Mutations in a minibinder modelled against a Neisseria meningitidis hydrolase

The starting design was a 65-residue minibinder that lay along an exposed strand of its target, a YqiA/YcfP family alpha/beta fold hydrolase from Neisseria meningitidis. All structures and binding effects described here were predicted, and none was measured.

Target sequence: MLSNLKTGNNILGLPEFELNGCRFLYKKGIEKTIITFSAFPPKDIAQKYNYIKDFLSSNYTFLAFLDTKYPEDDARGTYYITNELDNGYLQTIHCIIQLLSNTNQEDTYLLGSSKGGVGALLLGLTYNYPNIIINAPQAKLADYIKTRSKTILSYMLGTSKRFQDINYDYINDFLLSKIKTCDSSLI

Starting design: MSYDFKKREITEDKIEDPILRKIFRNMKRELSSLDDDVRMVLLESDDGIKIFAVPDEGSDILDLL

Backbone model:
């Protein structure tokens, strides 16, 4: 079954898989599950998996994810948020974890730096993963992307004029709303 | 409906969980930092969500705090 999802690439001896546009590495283990999220690649460099070397030698289950392949002319990803704020990419990541992780969410650790840290926060705060380990994510994401790549931001906001301002504010305030004002299963 | 995360600083030597200590070492290596005193911030909710954050210059994660 999983073999039908192989892309043909191998990274550090692991076959790469793809499901619904989501590229990932997988190693089955025990006790804990480590989930990594890729950071923004340098210009003209393909996305690469982060933090994989030390975890490949562990006995833990390991899943590593790349960001989206969009937009096609700038396939450095859309910060795990797809076109018009569709959360289908995050849903796909969550489903892959549920299918392949052999541990509870309490024993699952989300790990990411920069853009990868945004991915870890988005997934963890959306689906209540209790262990989130991050480095240097941007909190006001739309403001940040606006200065970095207008192409990526335009793709994320979508083509509907009616929703563009709403979508901008959502992207920009999502992390802050979850941590300070949003009920993410806190009581 | 708003719940606050409690904030505190921690250092690598105070991390008792071996998996978290390994993750922190991996993050330090990825940062290409030479700073031995990299600080971590722990944000912890009443419901047990733990965000271990390594701040970096120019990151607005500190604005969450």
């Amino acid at each position: 079954m999983l073999s039908n999802l192989k892309t043909g690439n191998n990274i550090l001896g692991l076959p790469e898989f793809e499901l619904n546009g989501c590229r990932f590495l997988y190693k089955k283990g025990i006790e804990k599950t480590i989930i990594t999220f890729s950071a923004f690649p340098p210009k003209d460099i393909a996305q690469k998996y982060n933090y994989i070397k030390d975890f490949l030698s562990s006995n833990y289950t390991f899943l590593a994810f790349l960001d989206t392949k969009y937009p096609e002319d700038d396939a450095r990803g859309t910060y795990y948020i797809t076109n018009e704020l569709d959360n289908g990419y995050l849903q796909t990541i969550h489903c892959i974890i549920q299918l392949l992780s052999n541990t509870n969410q309490e024993d699952t650790y989300l790990l990411g730096s920069s853009k990868g840290g945004v991915g870890a926060l988005l997934l963890g705060l959306t689906y209540n993963y209790p262990n989130i380990i991050i480095n240097a994510p941007q909190a006001k994401l739309a403001d940040y992307i606006k200065t970095r790549s207008k192409t990526i931001l335009s793709y994320m906001l979508g083509t509907s004029k009616r929703f563009q301002d709403i979508n901008y504010d959502y992207i920009n305030d999502f992390l802050l709303s979850k941590i300070k004002t949003c009920d993410s299963s806190l009581i | 409906m708003s719940y606050d995360f409690k904030k505190r600083e921690i250092t690598e030597d105070k991390i008792e969980d071996p998996i978290l200590r390994k993750i922190f070492r991996n993050m330090k290596r990825e940062l290409s930092s030479l700073d031995d005193d990299v600080r971590m911030v722990l944000l912890e909710s009443d419901d047990g969500i733990k965000i271990f954050a390594v701040p970096d210059e120019g990151s607005d994660i500190l604005d969450l705090l």

The binder's third strand paired with the target's backbone, hydrogen bonding through K50, F52 and V54 to target P130, I132, I134 and A136. From the first helix, binder L20, I23 and M27 covered a largely hydrophobic surface including target F55, Y109, L111 and I133. The second helix met the target's P137–K140 loop. Each mutant was built from and compared with the parent sequence, meaning the best design at that point.

The first mutant carried D60E. In the binder's second helix, D60 had rested against target A139 and hydrogen bonded to the backbone of A139 and K140. Introduced into this binder, D60E was a predicted setback for binding. Glutamate still touched both residues but lost the hydrogen bonds, suggesting that the extra methylene carried the carboxylate past the backbone amides.

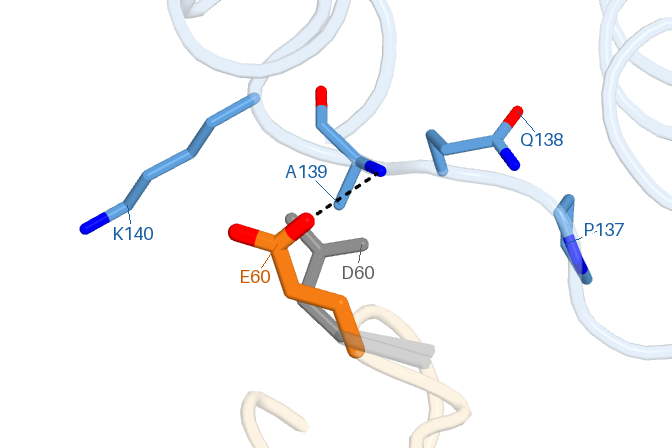
Close-up of D60E with target P137, Q138, A139 and K140, showing the old side chain in gray, the new one in orange and target residues in blue. The close-ups each come from a single predicted structure, whose polar contacts are dashed; the text follows the consensus of the predictions, so the two can differ.

F52Y added a hydroxyl in the pairing strand, where F52 had bonded to the backbone of target I132 and I134 and leaned on I133. As modelled, it was a large gain for binding, and the mutant became the parent sequence. Tyrosine kept the same contacts. Binder V54 and P55 gained backbone hydrogen bonds to target N135, and F5 reached target L125, while D56 left target A136. The strand may have seated better, but no target contact of the hydroxyl explained the gain.

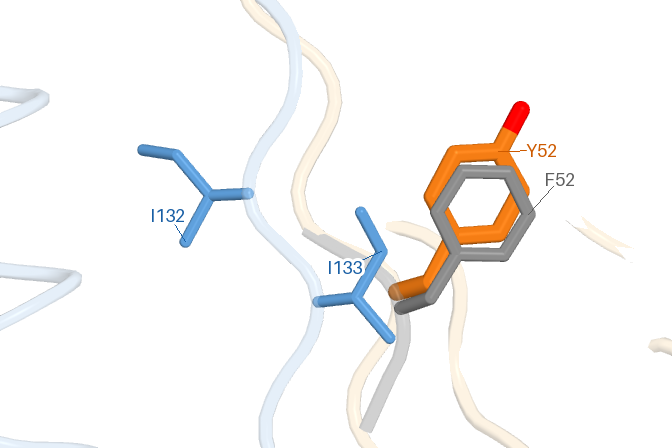
Close-up of F52Y with target I132 and I133.

N26H/Y52F restored phenylalanine opposite target I133 and replaced a first-helix asparagine that had touched target D54. The computed reading was a large loss in affinity. H26 reached target F55 as well as D54, and F52 kept the strand pairing, but binder S2, F5 and I19 lost contact with target K180, L125 and I34, respectively. This mutant could not apportion the loss between its mutations.

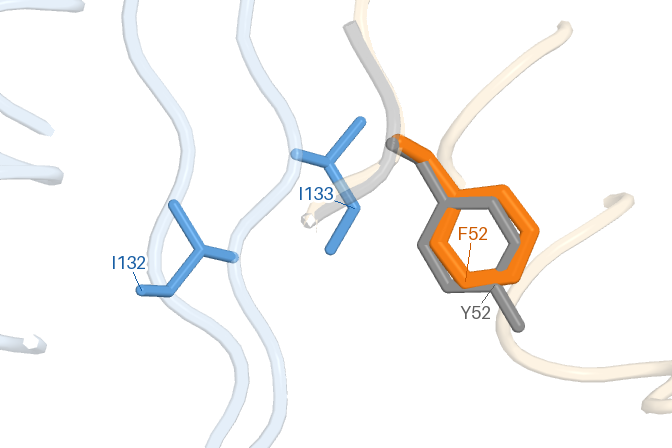
Close-up of Y52F with target I132 and I133.

L43R/L65Y replaced two leucines. L43, in the second strand, had grazed target I179 and T181, and the C-terminal L65 had lain against target L176 and I179. In this binder, the pair was a major predicted setback. Neither new residue held a steady target contact, and binder P55 and G58 lost backbone hydrogen bonds to target N135 and Q138. Larger, more polar side chains may have fitted poorly around target I179, though either mutation could have been responsible.

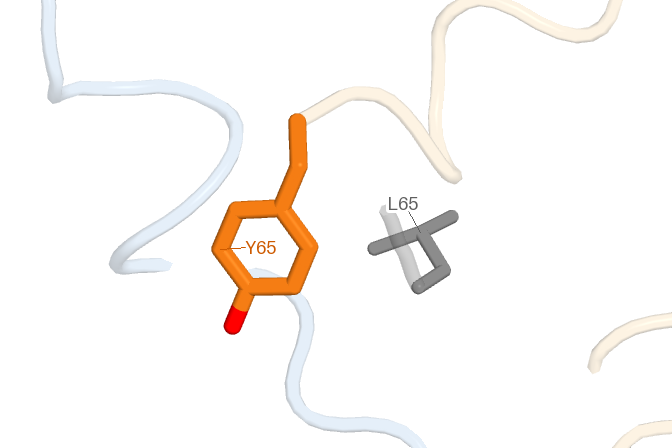
Close-up of L65Y, with the old binder laid onto the new pose and no target residue near enough to draw.

Y3K/L43A shortened the same second-strand leucine and changed the N-terminal loop. Y3 had touched target L125 and hydrogen bonded to N128 and to the backbone of L125, K178 and K180. The models showed a gain for binding, and this mutant became the parent sequence. The binder shifted, with K3 retaining the bond to target N128 and pairing with the backbone of I179, while A43 made no steady contact. Binder F5 let go of target I179 and K180, but D17 gained a salt bridge to target K32 and a hydrogen bond to Y60. This polar anchor plausibly helped, although neither mutation could be credited alone.

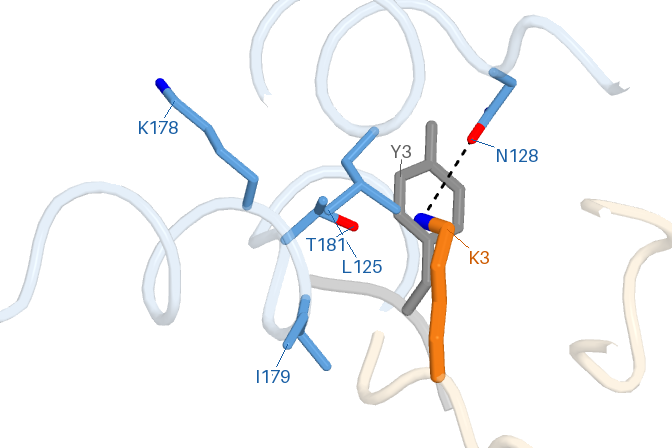
Close-up of Y3K with target L125, N128, K178, I179 and T181.

K50L/A53V altered the pairing strand, where K50 had bonded to the backbone of target P130 and I132, and A53 had touched target I134. The prediction pointed to a loss in affinity. Both new residues preserved those contacts, while binder L64 moved from target A139 to L175 and I179, and L65 left I179. The contacts gave no clear reason for the loss.

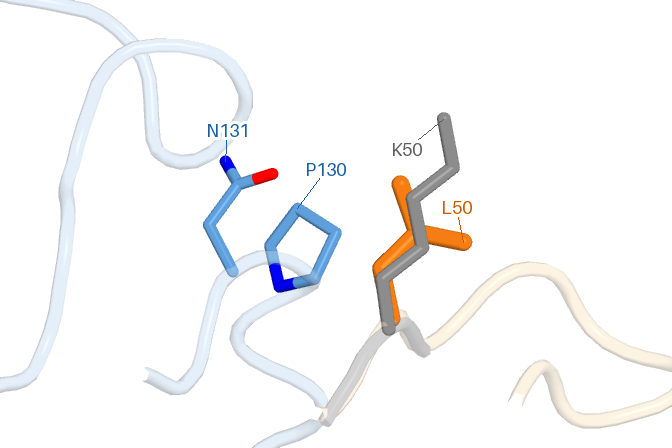
Close-up of K50L with target P130 and N131.

D56G/L64E removed a loop aspartate that had touched target A136 and hydrogen bonded to Q138, along with a second-helix leucine beside target A139. Introduced together, they were predicted to be neutral for binding, and the parent sequence was retained. G56 formed a backbone hydrogen bond with target A136, and E64 lay against target L176. The new bond may have offset the lost one.

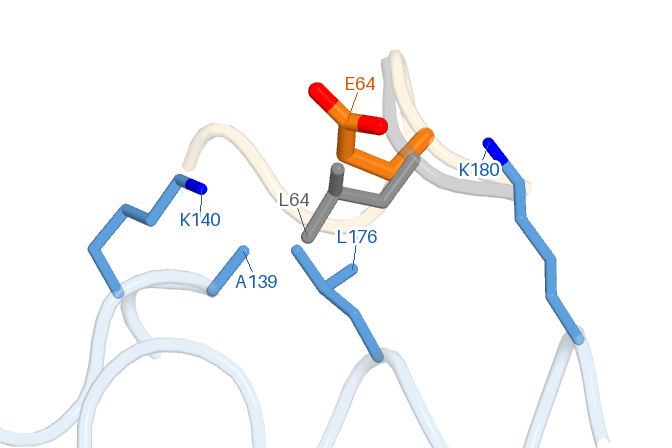
Close-up of L64E with target A139, K140, L176 and K180.

L31F/L64F put aromatic rings in place of leucines that had touched target A136 and A139, respectively. As modelled, this was a loss for binding. F31 reached target A39, N50, Y51 and S113, and F64 spread over A139, K140 and L176. Binder D17, however, exchanged its bonds to target K32 and Y60 for one to Y109. Accommodating the rings may have cost more than their broader contact returned.

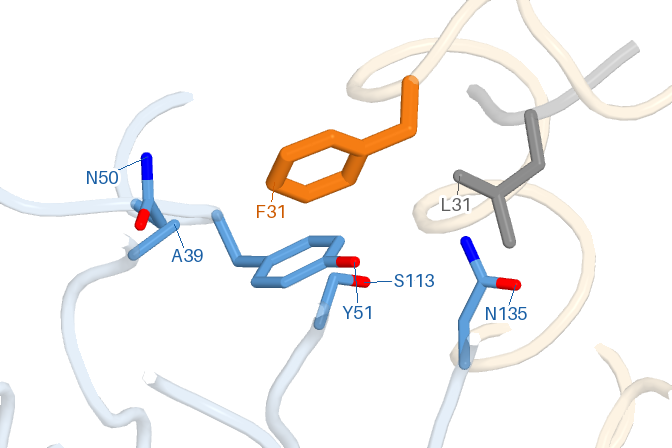
Close-up of L31F with target A39, N50, Y51 and S113, as well as N135, with the old binder laid onto the new pose.

K50L was next made alone, at the position whose backbone had paired with target P130 and I132. The computed verdict was a large loss in affinity. The mutant could not be placed reliably on the target, so its contacts could not be interpreted. Both mutants containing L50 fared poorly, suggesting that lysine's charge or flexibility mattered even though its target bonds came from the backbone. Why the loss was milder alongside A53V remained unclear.

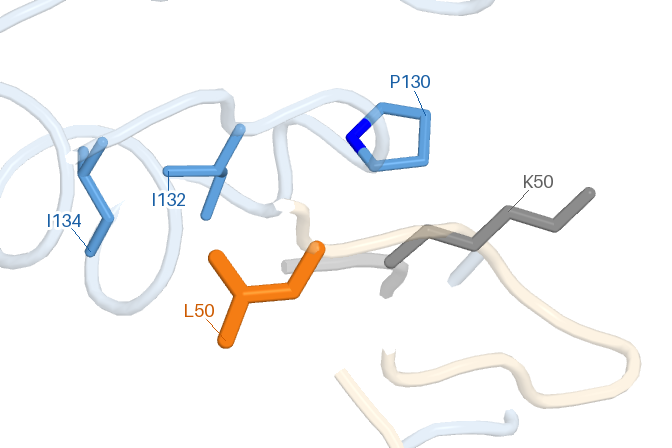
Close-up of K50L with target P130, I132 and I134.

L64A trimmed the second-helix leucine that had rested on target A139. In this binder, it was a neutral change for predicted binding and was not carried forward. Alanine only brushed target A139, L176 and I179. Together with the neutral mutant containing E64, this implied that the leucine contributed little.

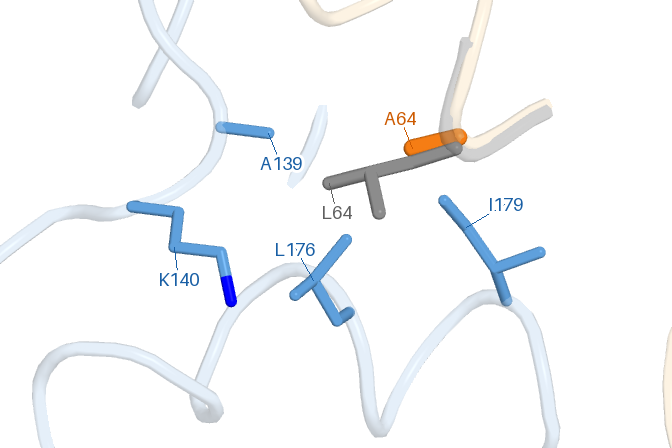
Close-up of L64A with target A139, K140, L176 and I179.

G48F added a ring to the third strand, where glycine had made marginal contact with target P130. The models showed a large loss for binding. Phenylalanine gained no better hold on P130, the binder shifted, and its D17 lost the bonds to target K32 and Y60. The position may have required glycine's small size or backbone freedom.

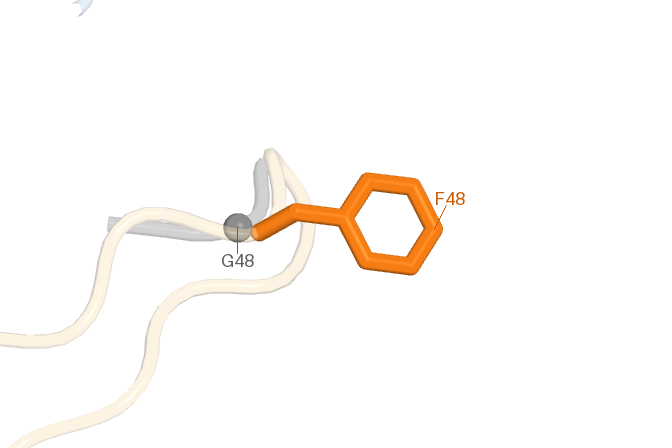
Close-up of G48F, with no target residue near enough to draw.

L20E placed a charge in the first helix, where leucine had nestled among target I34, F55, Y109, L111 and I133. The prediction indicated a large loss in affinity. Of these residues, glutamate touched only Y109, and binder D17 again parted from target K32 and Y60. Binder I23 picked up target I34 and Y109, but a carboxylate, being costly to strip of water, was probably a poor match for this hydrophobic patch.

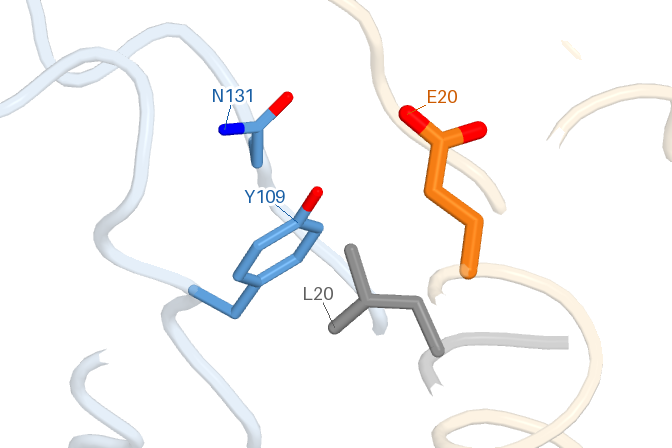
Close-up of L20E with target Y109 and N131, with the old binder laid onto the new pose.

Y52F/L65I removed the hydroxyl from the ring beside target I133 and replaced the terminal leucine that had touched target I179. Introduced into this binder, the pair was predicted to be neutral, and the parent sequence stood. Both residues kept their contacts, and binder D56 and S59 gained hydrogen bonds to the backbone of target A136. The earlier advantage of tyrosine therefore seemed to depend on the surrounding sequence, unless L65I or the new bonds compensated for its removal.

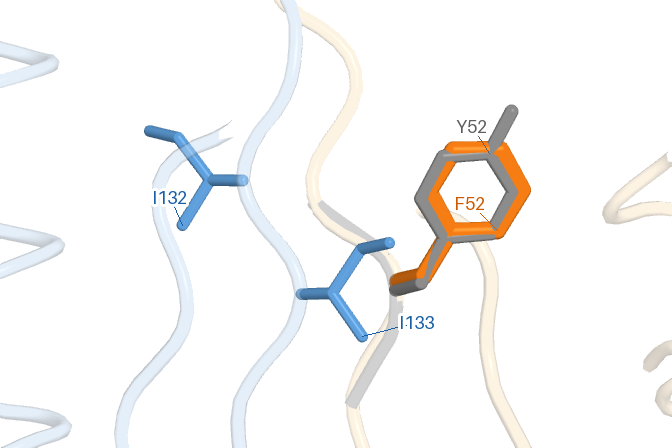
Close-up of Y52F with target I132 and I133.

F24Y added a hydroxyl to a first-helix ring that had lain against target I133. As modelled, it was a large loss for binding. Tyrosine held no steady contact with the target. The hydroxyl may have lacked room or a polar partner in these hydrophobic surroundings, displacing the ring.

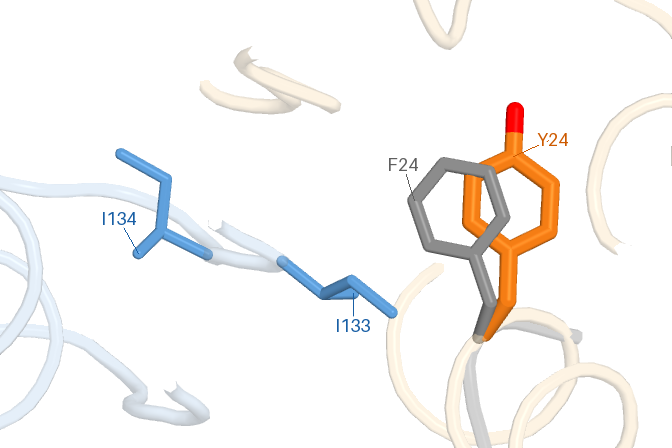
Close-up of F24Y with target I133 and I134.

S59Q lengthened a loop residue whose hydroxyl had bonded to the backbone of target P137. The computed reading was a loss in affinity. Glutamine gave up that bond and only skimmed target A139 and K140, probably because it was too long to reproduce serine's close approach.

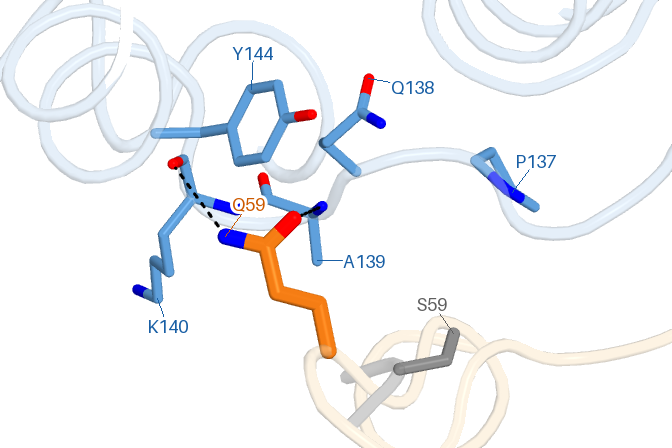
Close-up of S59Q with target P137, Q138, A139, K140 and Y144.

The best design overall carried Y3K/L43A/F52Y. It was predicted to bind far better than the starting design, and its interface was modelled with confidence.

Final design: MSKDFKKREITEDKIEDPILRKIFRNMKRELSSLDDDVRMVLAESDDGIKIYAVPDEGSDILDLL

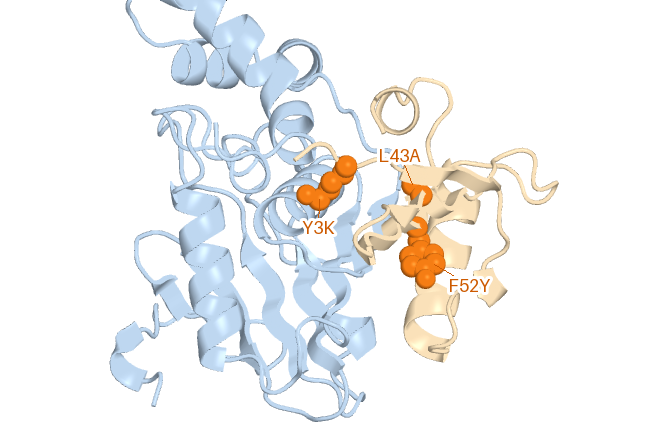
The final complex, with the target in pale blue, the binder in pale orange and side chains that differ from the start as orange spheres.

For this target, the predictions favored a binder strand, at positions 50–54, paired with the backbone from target P130 to A136. They favored glycine at binder position 48, lysine at 50 and an aromatic ring at 52, where tyrosine helped greatly in one background but appeared dispensable in another. The hydrophobic surface around target I133 called for nonpolar side chains from the first helix, notably L20 and F24, supported by I23 and M27. The target's P137–K140 loop suited the short polar side chains of binder S59 and D60. Binder K3 and A43 were favored as a pair, accompanied by D17 bonding to target K32 and Y60, while position 64 tolerated alanine. The changes to avoid, by these predictions, were charge at 20, a hydroxyl at 24, bulk at 48, leucine at 50 and longer side chains at 59 or 60.